# Mutations in an antibody Fv designed against a DUF982 domain-containing protein

Target, a DUF982 domain-containing protein from Rhizobiaceae: MAEIRKWARPISFVSPLTGDYRTIESASDAIAVLRGAGWPVQAGKQLREARKICVEVIDGKRPPAEARRAFIAAAVEAHVFVKEK

Starting Fv, with heavy (HC) and light (LC) chains each numbered sequentially: VH: QVQLVQSGAEVKKPGASVKVSCKASGYTFTDYIMHWVRQAPGQGLEWMGRIYPHNGDTKYAPRLQDRVTMTRDTSTSTVYMELSSLRSEDTAVYYCARSFDGVFPYWGQGTTVTVSS VL: DVVMTQSPLSLPVTLGQPASISCKSSQSLLYSDGKNYLNWFQQRPGQSPRRLIYWASKRASGVPDRFSGSGSGTDFTLKISRVEAEDVGVYYCMQTNQLPLTFGQGTRLEIK

Modelled complex:
């Protein structure tokens, strides 16, 4: 059983699919969102990098904070509003 | 305390428009999503759309998107819903409701709109 | 659109007895964060909807513990362990997983 390594500060973003905030707090949450059908773009540098980094965090190869930052960069690229507090 | 206070009842003729207001207090207005939901007499609830007060972004139910407009005024912490080309089937109680993370803890008191000839 | 189907639509119950309301969605409400975006509301006669349950199973603050929600994916249940007179009203499920947001048709709970 793998432990979920949560970020100290969750991220909330306005999901284009649901029209409301969704809150994520781990690389596992983030990768599911970035691969999901509701993500507004299917390609992009930040999207590809964020997917890679999230996998590496899940595998224990990177600290959890790197996935958090990578998700934010992918959201900016996709014009998805993010609330960092 | 969080409060959502709506404008008073309206009586309209077919073909007219109605604009209902919802004034929010007790929280940071721009941090939450505001929805409009209506309920025809003796019927269930129908989602009409939502506005994000931070930037004014809107999403509308496809059945209504040609007739509904939602706006907000951040200086008065108020959202508005305008429904045009009214028909008798638009007779309903109209509610505003606040959400975050898909959760709807606060609802306005409702505004009755009656459309009759 | 996600179709929400409630059953029964009319639920006469004897005071003190349990009640159970089913809500089925035409698509899964389980989001990638592990939560089911399904809400239950109570609407008493002449009142606005009142939140009972969110994320399928979380009871809202101020809601009596005789109310509980369960289920995942497409099948959800609201239970009242012992019905009281103040429970009279209409109960709605609502999905918040996909636009447009949609409600079940409502279940009218009455004391017989």
């Amino acid at each position: 059983m793998a432990e979920i390594r949560k970020w100290a500060r969750p991220i909330s973003f306005v999901s284009p699919l649901t029209g409301d905030y969704r809150t994520i707090e781990s690389a596992s949450d983030a990768i599911a969102v970035l691969r999901g059908a509701g993500w507004p773009v299917q390609a992009g540098k930040q999207l590809r990098e964020a997917r890679k980094i999230c996998v590496e965090v899940i595998d224990g190869k990177r600290p959890p904070a790197e996935a958090r930052r990578a998700f934010i960069a992918a959201a900016v690229e996709a014009h998805v509003f993010v609330k960092e507090k | 305390q969080v409060q959502l206070v709506q404008s008073g009842a309206e009586v309209k003729k077919p073909g007219a428009s109605v604009k209902v207001s919802c004034k929010a207090s007790g929280y940071t207005f721009t941090d939450y999503i505001m929805h409009w939901v209506r309920q025809a007499p003796g019927q269930g609830l129908e989602w009409m759309g939502r506005i994000y007060p931070h930037n004014g972004d809107t999403k509308y139910a496809p059945r209504l998107q040609d007739r509904v407009t939602m706006t907000r005024d951040t200086s008065t912490s108020t959202v508005y819903m305008e429904l045009s080309s009214l028909r008798s089937e638009d007779t309903a109680v109209y509610y505003c409701a606040r959400s975050f993370d898909g959760v709807f803890p606060y609802w306005g008191q409702g505004t009755t709109v009656t459309v009759s000839s | 659109d996600v179709v929400m189907t409630q059953s029964p639509l009319s639920l006469p119950v004897t005071l003190g007895q349990p009640a159970s309301i089913s809500c089925k969605s035409s698509q899964s409400l389980l989001y990638s964060d592990g939560k089911n975006y399904l809400n239950w509301f109570q609407q008493r006669p002449g009142q606005s909807p009142r939140r009972l349950i969110y994320w399928a199973s979380k009871r809202a603050s101020g809601v009596p513990d005789r109310f509980s929600g369960s289920g995942s994916g497409t099948d959800f249940t609201l239970k009242i362990s012992r019905v009281e007179a103040e429970d009279v009203g209409v109960y709605y499920c609502m999905q918040t997983n996909q636009l447009p947001l949609t409600f079940g048709q409502g279940t009218r709970l009455e004391i017989k």

All structures and binding effects described here are computed predictions rather than measurements.

## HC D101S

HC D101S is predicted to be damaging relative to the starting design. HC Asp101 hydrogen-bonds to the backbone and side chain of target Thr23. Serine may be too short to do the same, but the mutant cannot be placed reliably on the target.

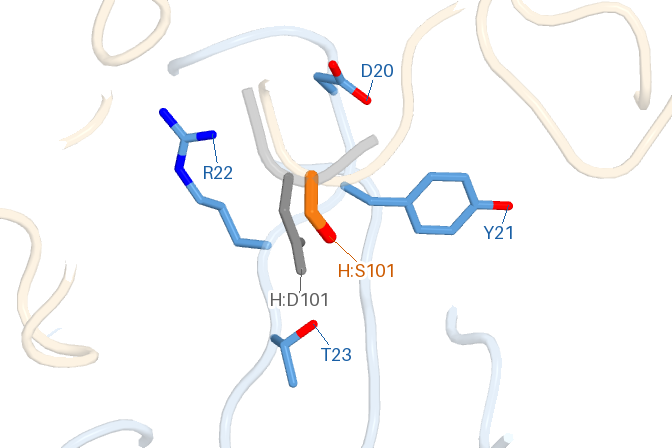
HC D101S beside target Asp20 to Thr23, with the old side chain gray, the new one orange and target residues blue. Only one of the repeated predictions is pictured each time, with dashes for its possible hydrogen bonds; the text counts only contacts that most of the models share.

## HC D31N and I33T

With HC D31N and I33T, computed binding goes down from the start. HC Asp31 forms a salt bridge with target Lys83, and HC Ile33 rests against target Asp20 and Tyr21. Losing charge or hydrophobic bulk could be responsible, although the mutant's binding geometry is uncertain.

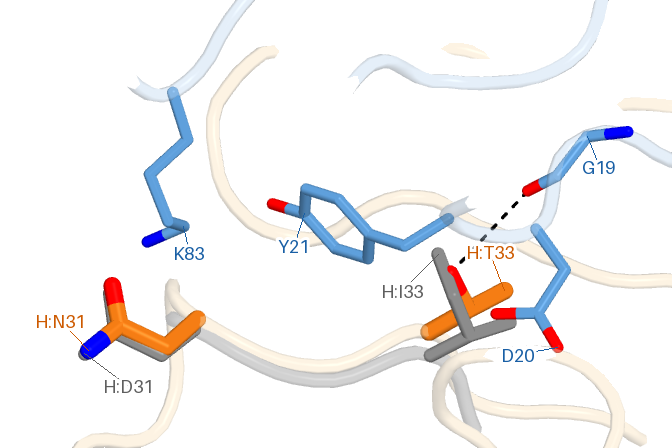
HC D31N and I33T with target Gly19, Asp20, Tyr21 and Lys83.

## HC Y52N

The HC Y52N mutant is predicted to bind far more tightly and becomes the best design so far. The tyrosine lies against target Val14, Tyr21 and Phe81 and hydrogen-bonds to Tyr21, whereas asparagine only grazes Val14 and Tyr21.

The gains appear elsewhere. The backbone of HC Asp101 pairs with that of target Tyr21, the HC Asp31 backbone bonds to target Lys83, and HC Phe100 meets target Ser12. Removing the ring may let neighboring loops settle against the target's strands.

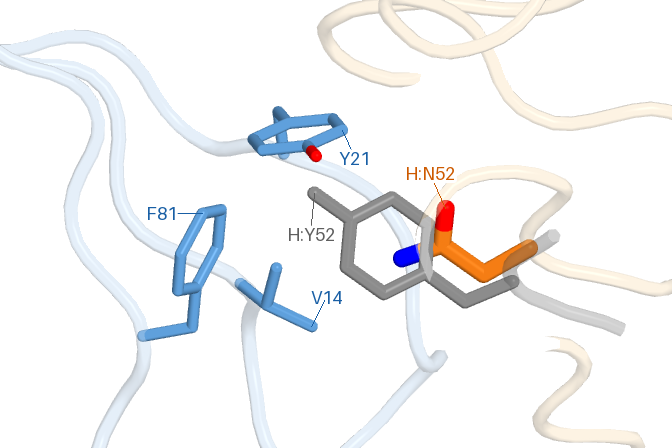
HC Y52N with target Val14, Tyr21 and Phe81.

## HC D31V and LC Y31E

HC D31V with LC Y31E gives a poorer predicted binder than the best design so far. Valine gives up the salt bridge and backbone hydrogen bond to target Lys83, while glutamate replaces tyrosine's packing against target Arg22 with a salt bridge. The new ion pair apparently does not offset the losses.

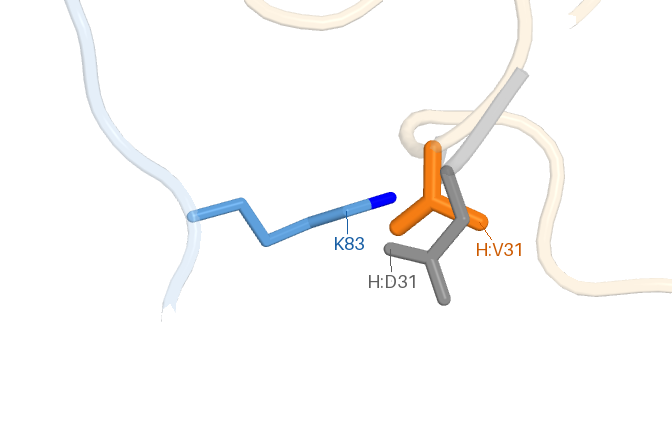
HC D31V with target Lys83.

## HC F100K, LC N97L and LC L101F

Combining HC F100K with LC N97L and L101F is predicted to be advantageous, and all three are carried forward. HC Lys100 keeps phenylalanine's contact with target Tyr21 and turns packing against target Ser12 into a hydrogen bond, as suits a long aliphatic chain with a polar tip. LC Phe101 reaches target Thr18, where leucine has no stable contact, while LC position 97 stays marginal. HC Asn52 and the HC Thr30 backbone also gain hydrogen bonds to Tyr21. No single mutation can be credited.

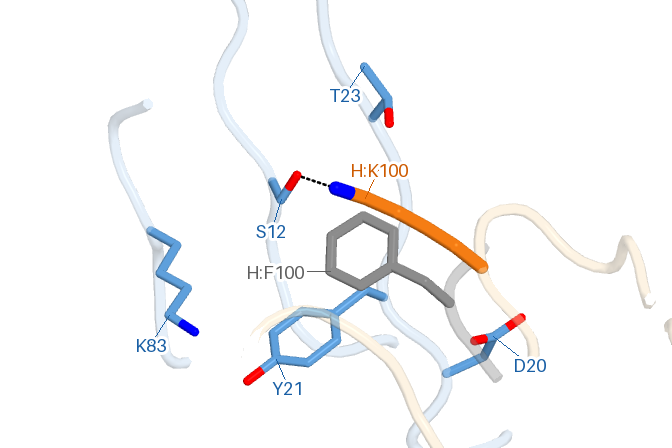
HC F100K with target Ser12, Asp20, Tyr21, Thr23 and Lys83.

## HC T30L and N52I

Computed binding goes down sharply when HC T30L and N52I enter the new best design so far. HC position 30 loses its backbone hydrogen bonds to target Tyr21 and Lys83. Isoleucine leans against target Val14 and cannot reproduce asparagine's hydrogen bond to Tyr21. Hydrophobic contact seems a poor substitute for this polar network.

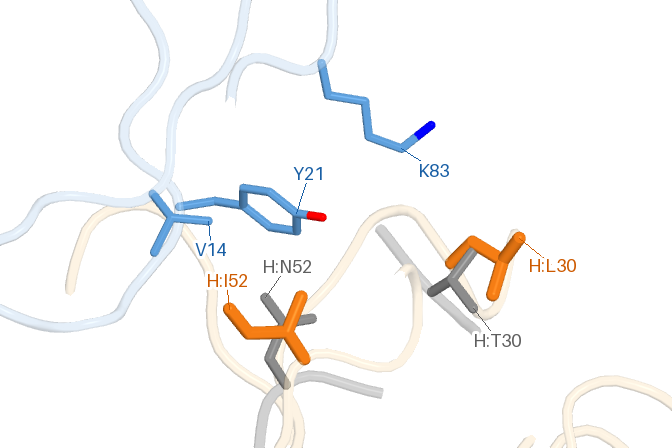
HC T30L and N52I with target Val14, Tyr21 and Lys83.

## HC S99G

The HC S99G mutant is predicted to bind more weakly. Serine hydrogen-bonds to target Asp20, which glycine hardly reaches. HC His35 gains a bond to Asp20, but the HC Asp101 backbone loses its own. This suggests that the hydroxyl helps organize the site around the carboxylate.

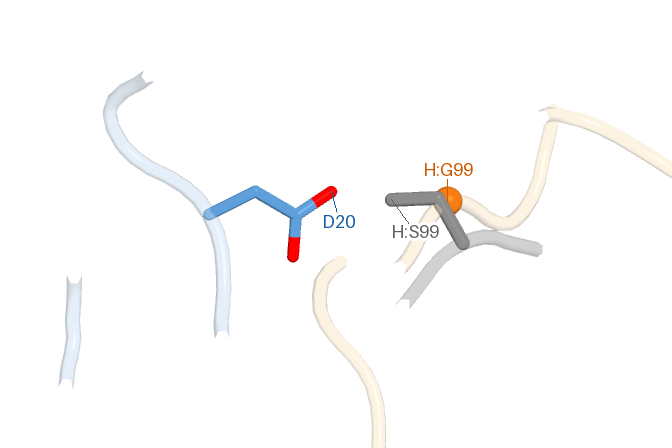
HC S99G with target Asp20.

## HC K100Q, HC G102Y and LC S32K

Together, HC K100Q, HC G102Y and LC S32K are predicted to be severely damaging. The original residues hydrogen-bond to target Ser12, Asp20 and Ala32, respectively, with glycine using its backbone. Larger side chains at the glycine and serine may crowd the interface, but no dependable model of the complex emerges to confirm this.

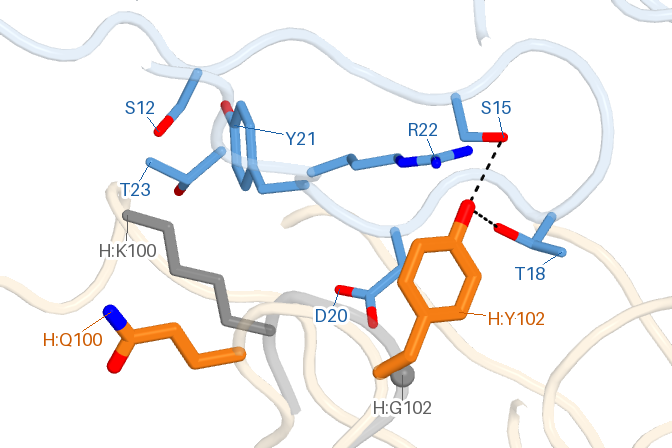
HC K100Q and G102Y with target residues including Ser12, Thr18, Asp20 and Tyr21.

## HC T30E and S99K

HC T30E with S99K yields a much poorer predicted binder. Glutamate loses threonine's backbone bonds to target Tyr21 and Lys83. Lysine presses against target Asp20 without replacing serine's hydrogen bond or forming a salt bridge, and neighboring HC Lys100 loses its contacts with target Ser12 and Tyr21. An opposite charge probably helps only where it fits.

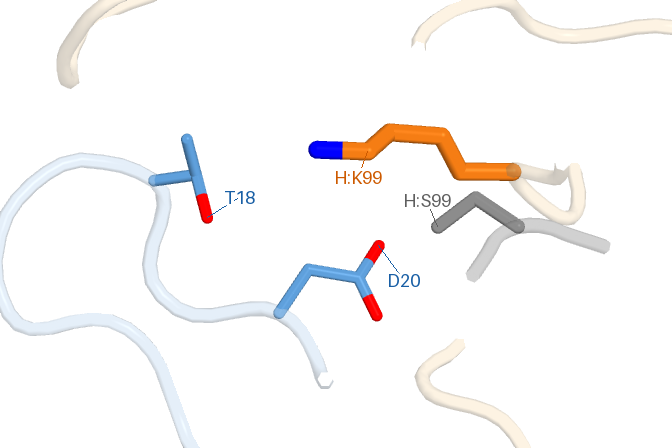
HC S99K with target Thr18 and Asp20.

## HC D31G, LC Y31N and LC T96R

The mutant carrying HC D31G, LC Y31N and LC T96R is predicted to bind far more weakly. Glycine offers target Lys83 a backbone hydrogen bond in place of a salt bridge. LC Asn31 loses tyrosine's contact with target Gly36, and LC Arg96, like threonine, only skims the target. The lost charge pair and aromatic surface are both plausible causes.

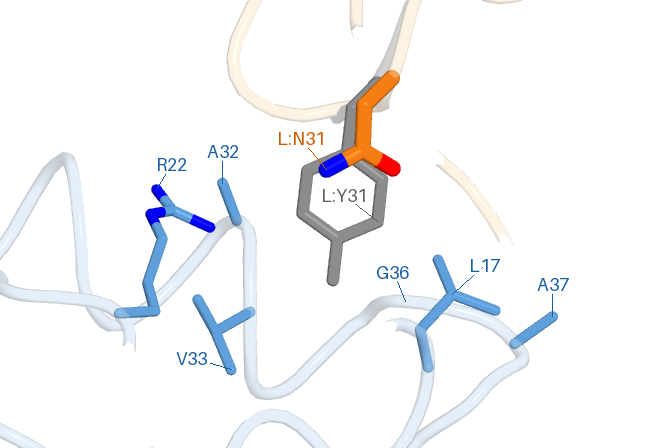
LC Y31N with target residues including Leu17, Arg22 and Gly36.

## HC R50Q, H54I and D101H

HC R50Q, H54I and D101H jointly lower computed binding. Glutamine, like arginine, hydrogen-bonds to the target backbone, and isoleucine preserves contact with target Phe81. HC His101 keeps the backbone bonds to target Asp20 and Tyr21 and adds a bond to target Arg22, but loses aspartate's hold on target Thr23. That loss may contribute, as may the broken bond between HC Lys100 and target Ser12.

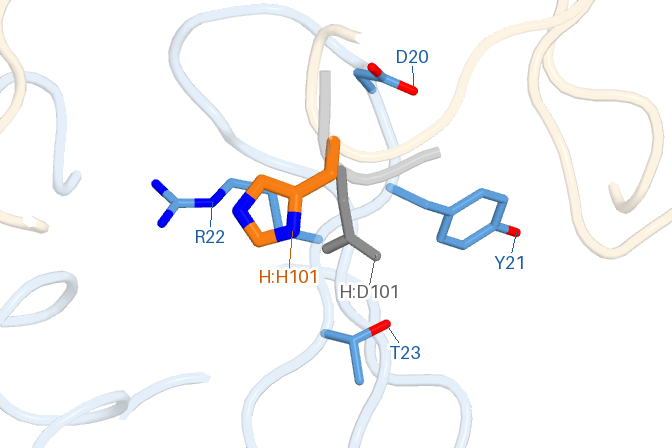
HC D101H with target Asp20, Tyr21, Arg22 and Thr23.

## HC K100D

HC K100D is predicted to be strongly damaging. Lysine's hydrogen bond to target Ser12 and packing against target Tyr21 give way to glancing contacts. Both phenylalanine and lysine can cover Tyr21, so aspartate is probably too short, and its charge may be unfavorable near target Asp20.

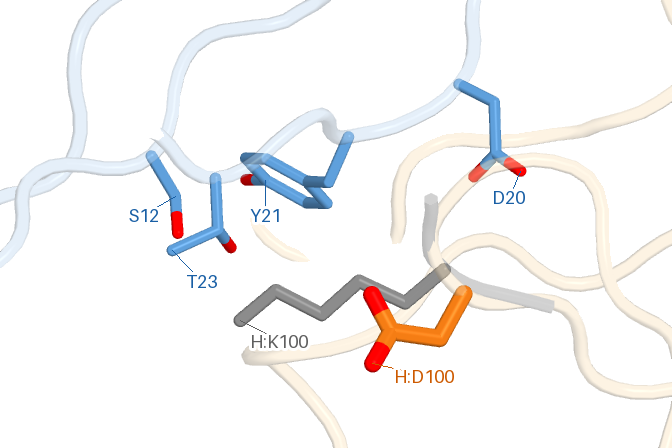
HC K100D with target Ser12, Asp20, Tyr21 and Thr23.

## HC T58A and LC L99P

With HC T58A and LC L99P, computed binding goes up, making this the best design so far. Neither residue at HC position 58 engages the target steadily, and proline rests against target Thr18 just as leucine does. LC Tyr31 and LC Leu97 gain contact with target Leu17, while HC Arg50 shifts its hydrogen bond from the backbone of target Thr18 to that of Gly19. Proline may stiffen its loop, but similar shifts occur in poorer mutants, so the contacts do not clearly explain the gain.

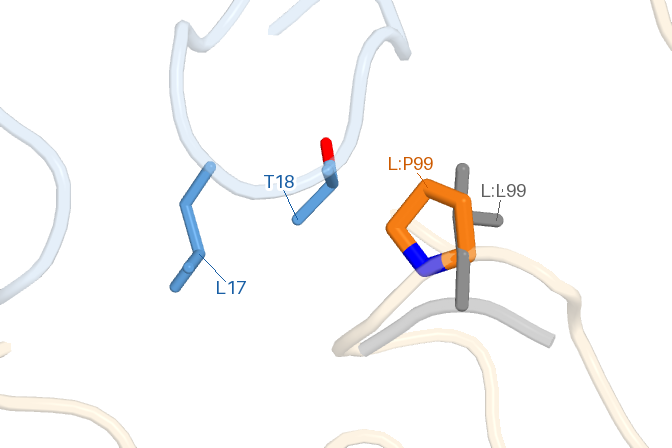
LC L99P with target Leu17 and Thr18.

## HC D101G and LC S32R

Adding HC D101G and LC S32R to that design produces a far poorer predicted binder. Glycine removes the carboxylate beside target Thr23, and arginine replaces a small serine that bonds to the backbone of target Ala32. Lost anchoring or crowding could be responsible, but the mutant's placement is too uncertain to tell.

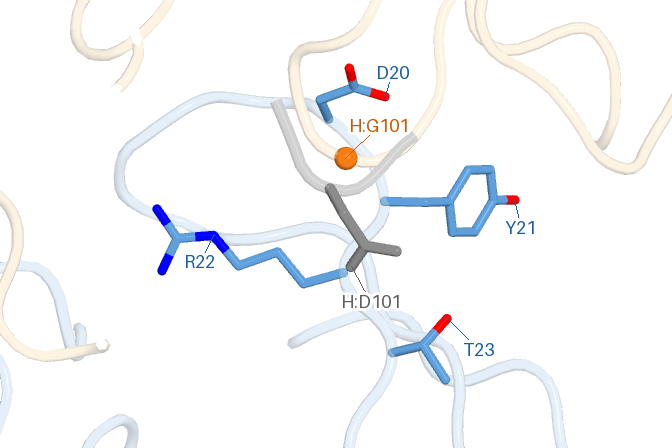
HC D101G with target Asp20, Tyr21, Arg22 and Thr23.

## LC S32G, Y37E and T96A

LC S32G, Y37E and T96A are predicted to be damaging in combination. Glycine loses serine's hydrogen bond to target Ala32, glutamate exchanges tyrosine's hydrogen bond to target Arg22 for a salt bridge, and LC position 96 remains peripheral. HC Arg50 also loses its contacts with target Gly19. Again, a new salt bridge to Arg22 appears insufficient compensation.

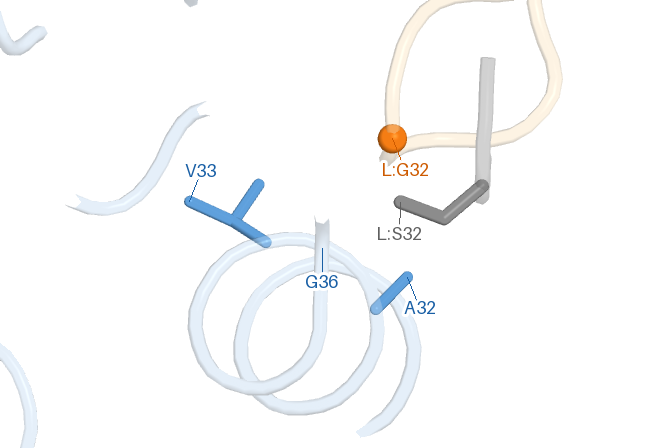
LC S32G with target Ala32, Val33 and Gly36.

## HC S99L

The HC S99L mutant is predicted to bind much more weakly. Leucine sets a nonpolar group against target Asp20 where serine supplies a hydrogen bond, and HC Lys100 loses its bond to target Ser12. Together with the glycine and lysine mutants, this suggests a tight site suited to a small hydrogen-bond donor.

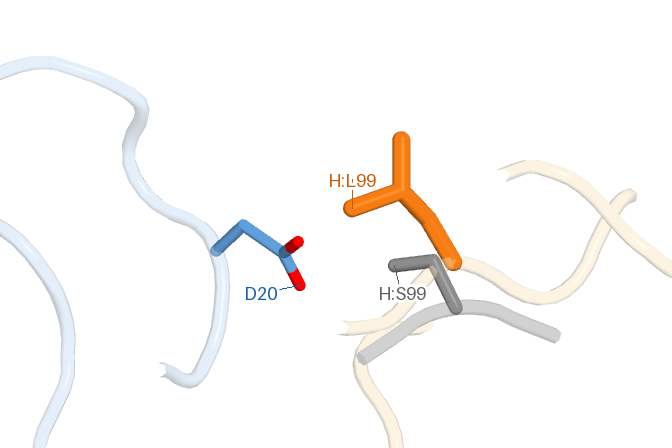
HC S99L with target Asp20.

## Final design and predicted preferences

The best design overall carries HC Y52N, T58A and F100K with LC N97L, L99P and L101F. It is predicted to bind far more tightly than the start, and its interface is modelled with confidence.

Final sequence: VH: QVQLVQSGAEVKKPGASVKVSCKASGYTFTDYIMHWVRQAPGQGLEWMGRINPHNGDAKYAPRLQDRVTMTRDTSTSTVYMELSSLRSEDTAVYYCARSKDGVFPYWGQGTTVTVSS VL: DVVMTQSPLSLPVTLGQPASISCKSSQSLLYSDGKNYLNWFQQRPGQSPRRLIYWASKRASGVPDRFSGSGSGTDFTLKISRVEAEDVGVYYCMQTLQPPFTFGQGTRLEIK

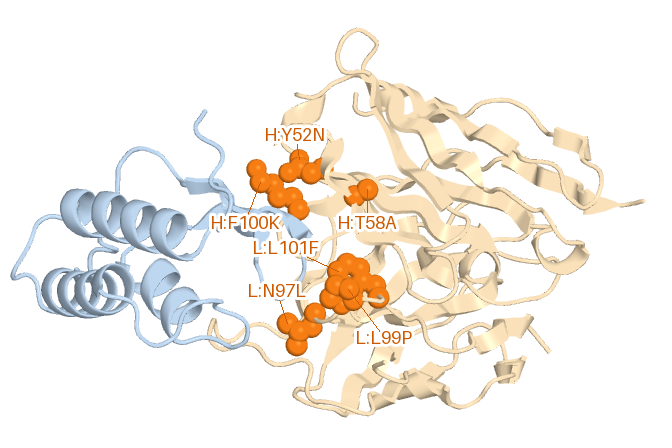
The final complex, with the target pale blue, the binder pale orange and side chains that differ from the start as orange spheres.

The predictions favor a polar grip on the target strand from Gly19 to Thr23. HC Ser99 and the HC Gly102 backbone serve Asp20, a compact HC Asn52 bonds to Tyr21, and HC Asp101 holds Thr23. HC position 100 suits a long side chain such as lysine, spanning target Tyr21 and Ser12, while acidic HC Asp31 pairs with target Lys83.

On the light chain, the favored design sets nonpolar LC Leu97, Pro99 and Phe101 against target Leu17 and Thr18, although their individual contributions are unresolved. It retains LC Tyr31 against target Leu17 and Gly36, LC Tyr37 beside target Arg22, and a small LC Ser32 beside target Ala32.

Single mutations argue against glycine or bulk at HC 99, aspartate at HC 100, serine at HC 101 and tyrosine at HC 52. Combined mutants argue, less directly, against removing the charge at HC 31 or trading the LC tyrosines for salt bridges to target Arg22.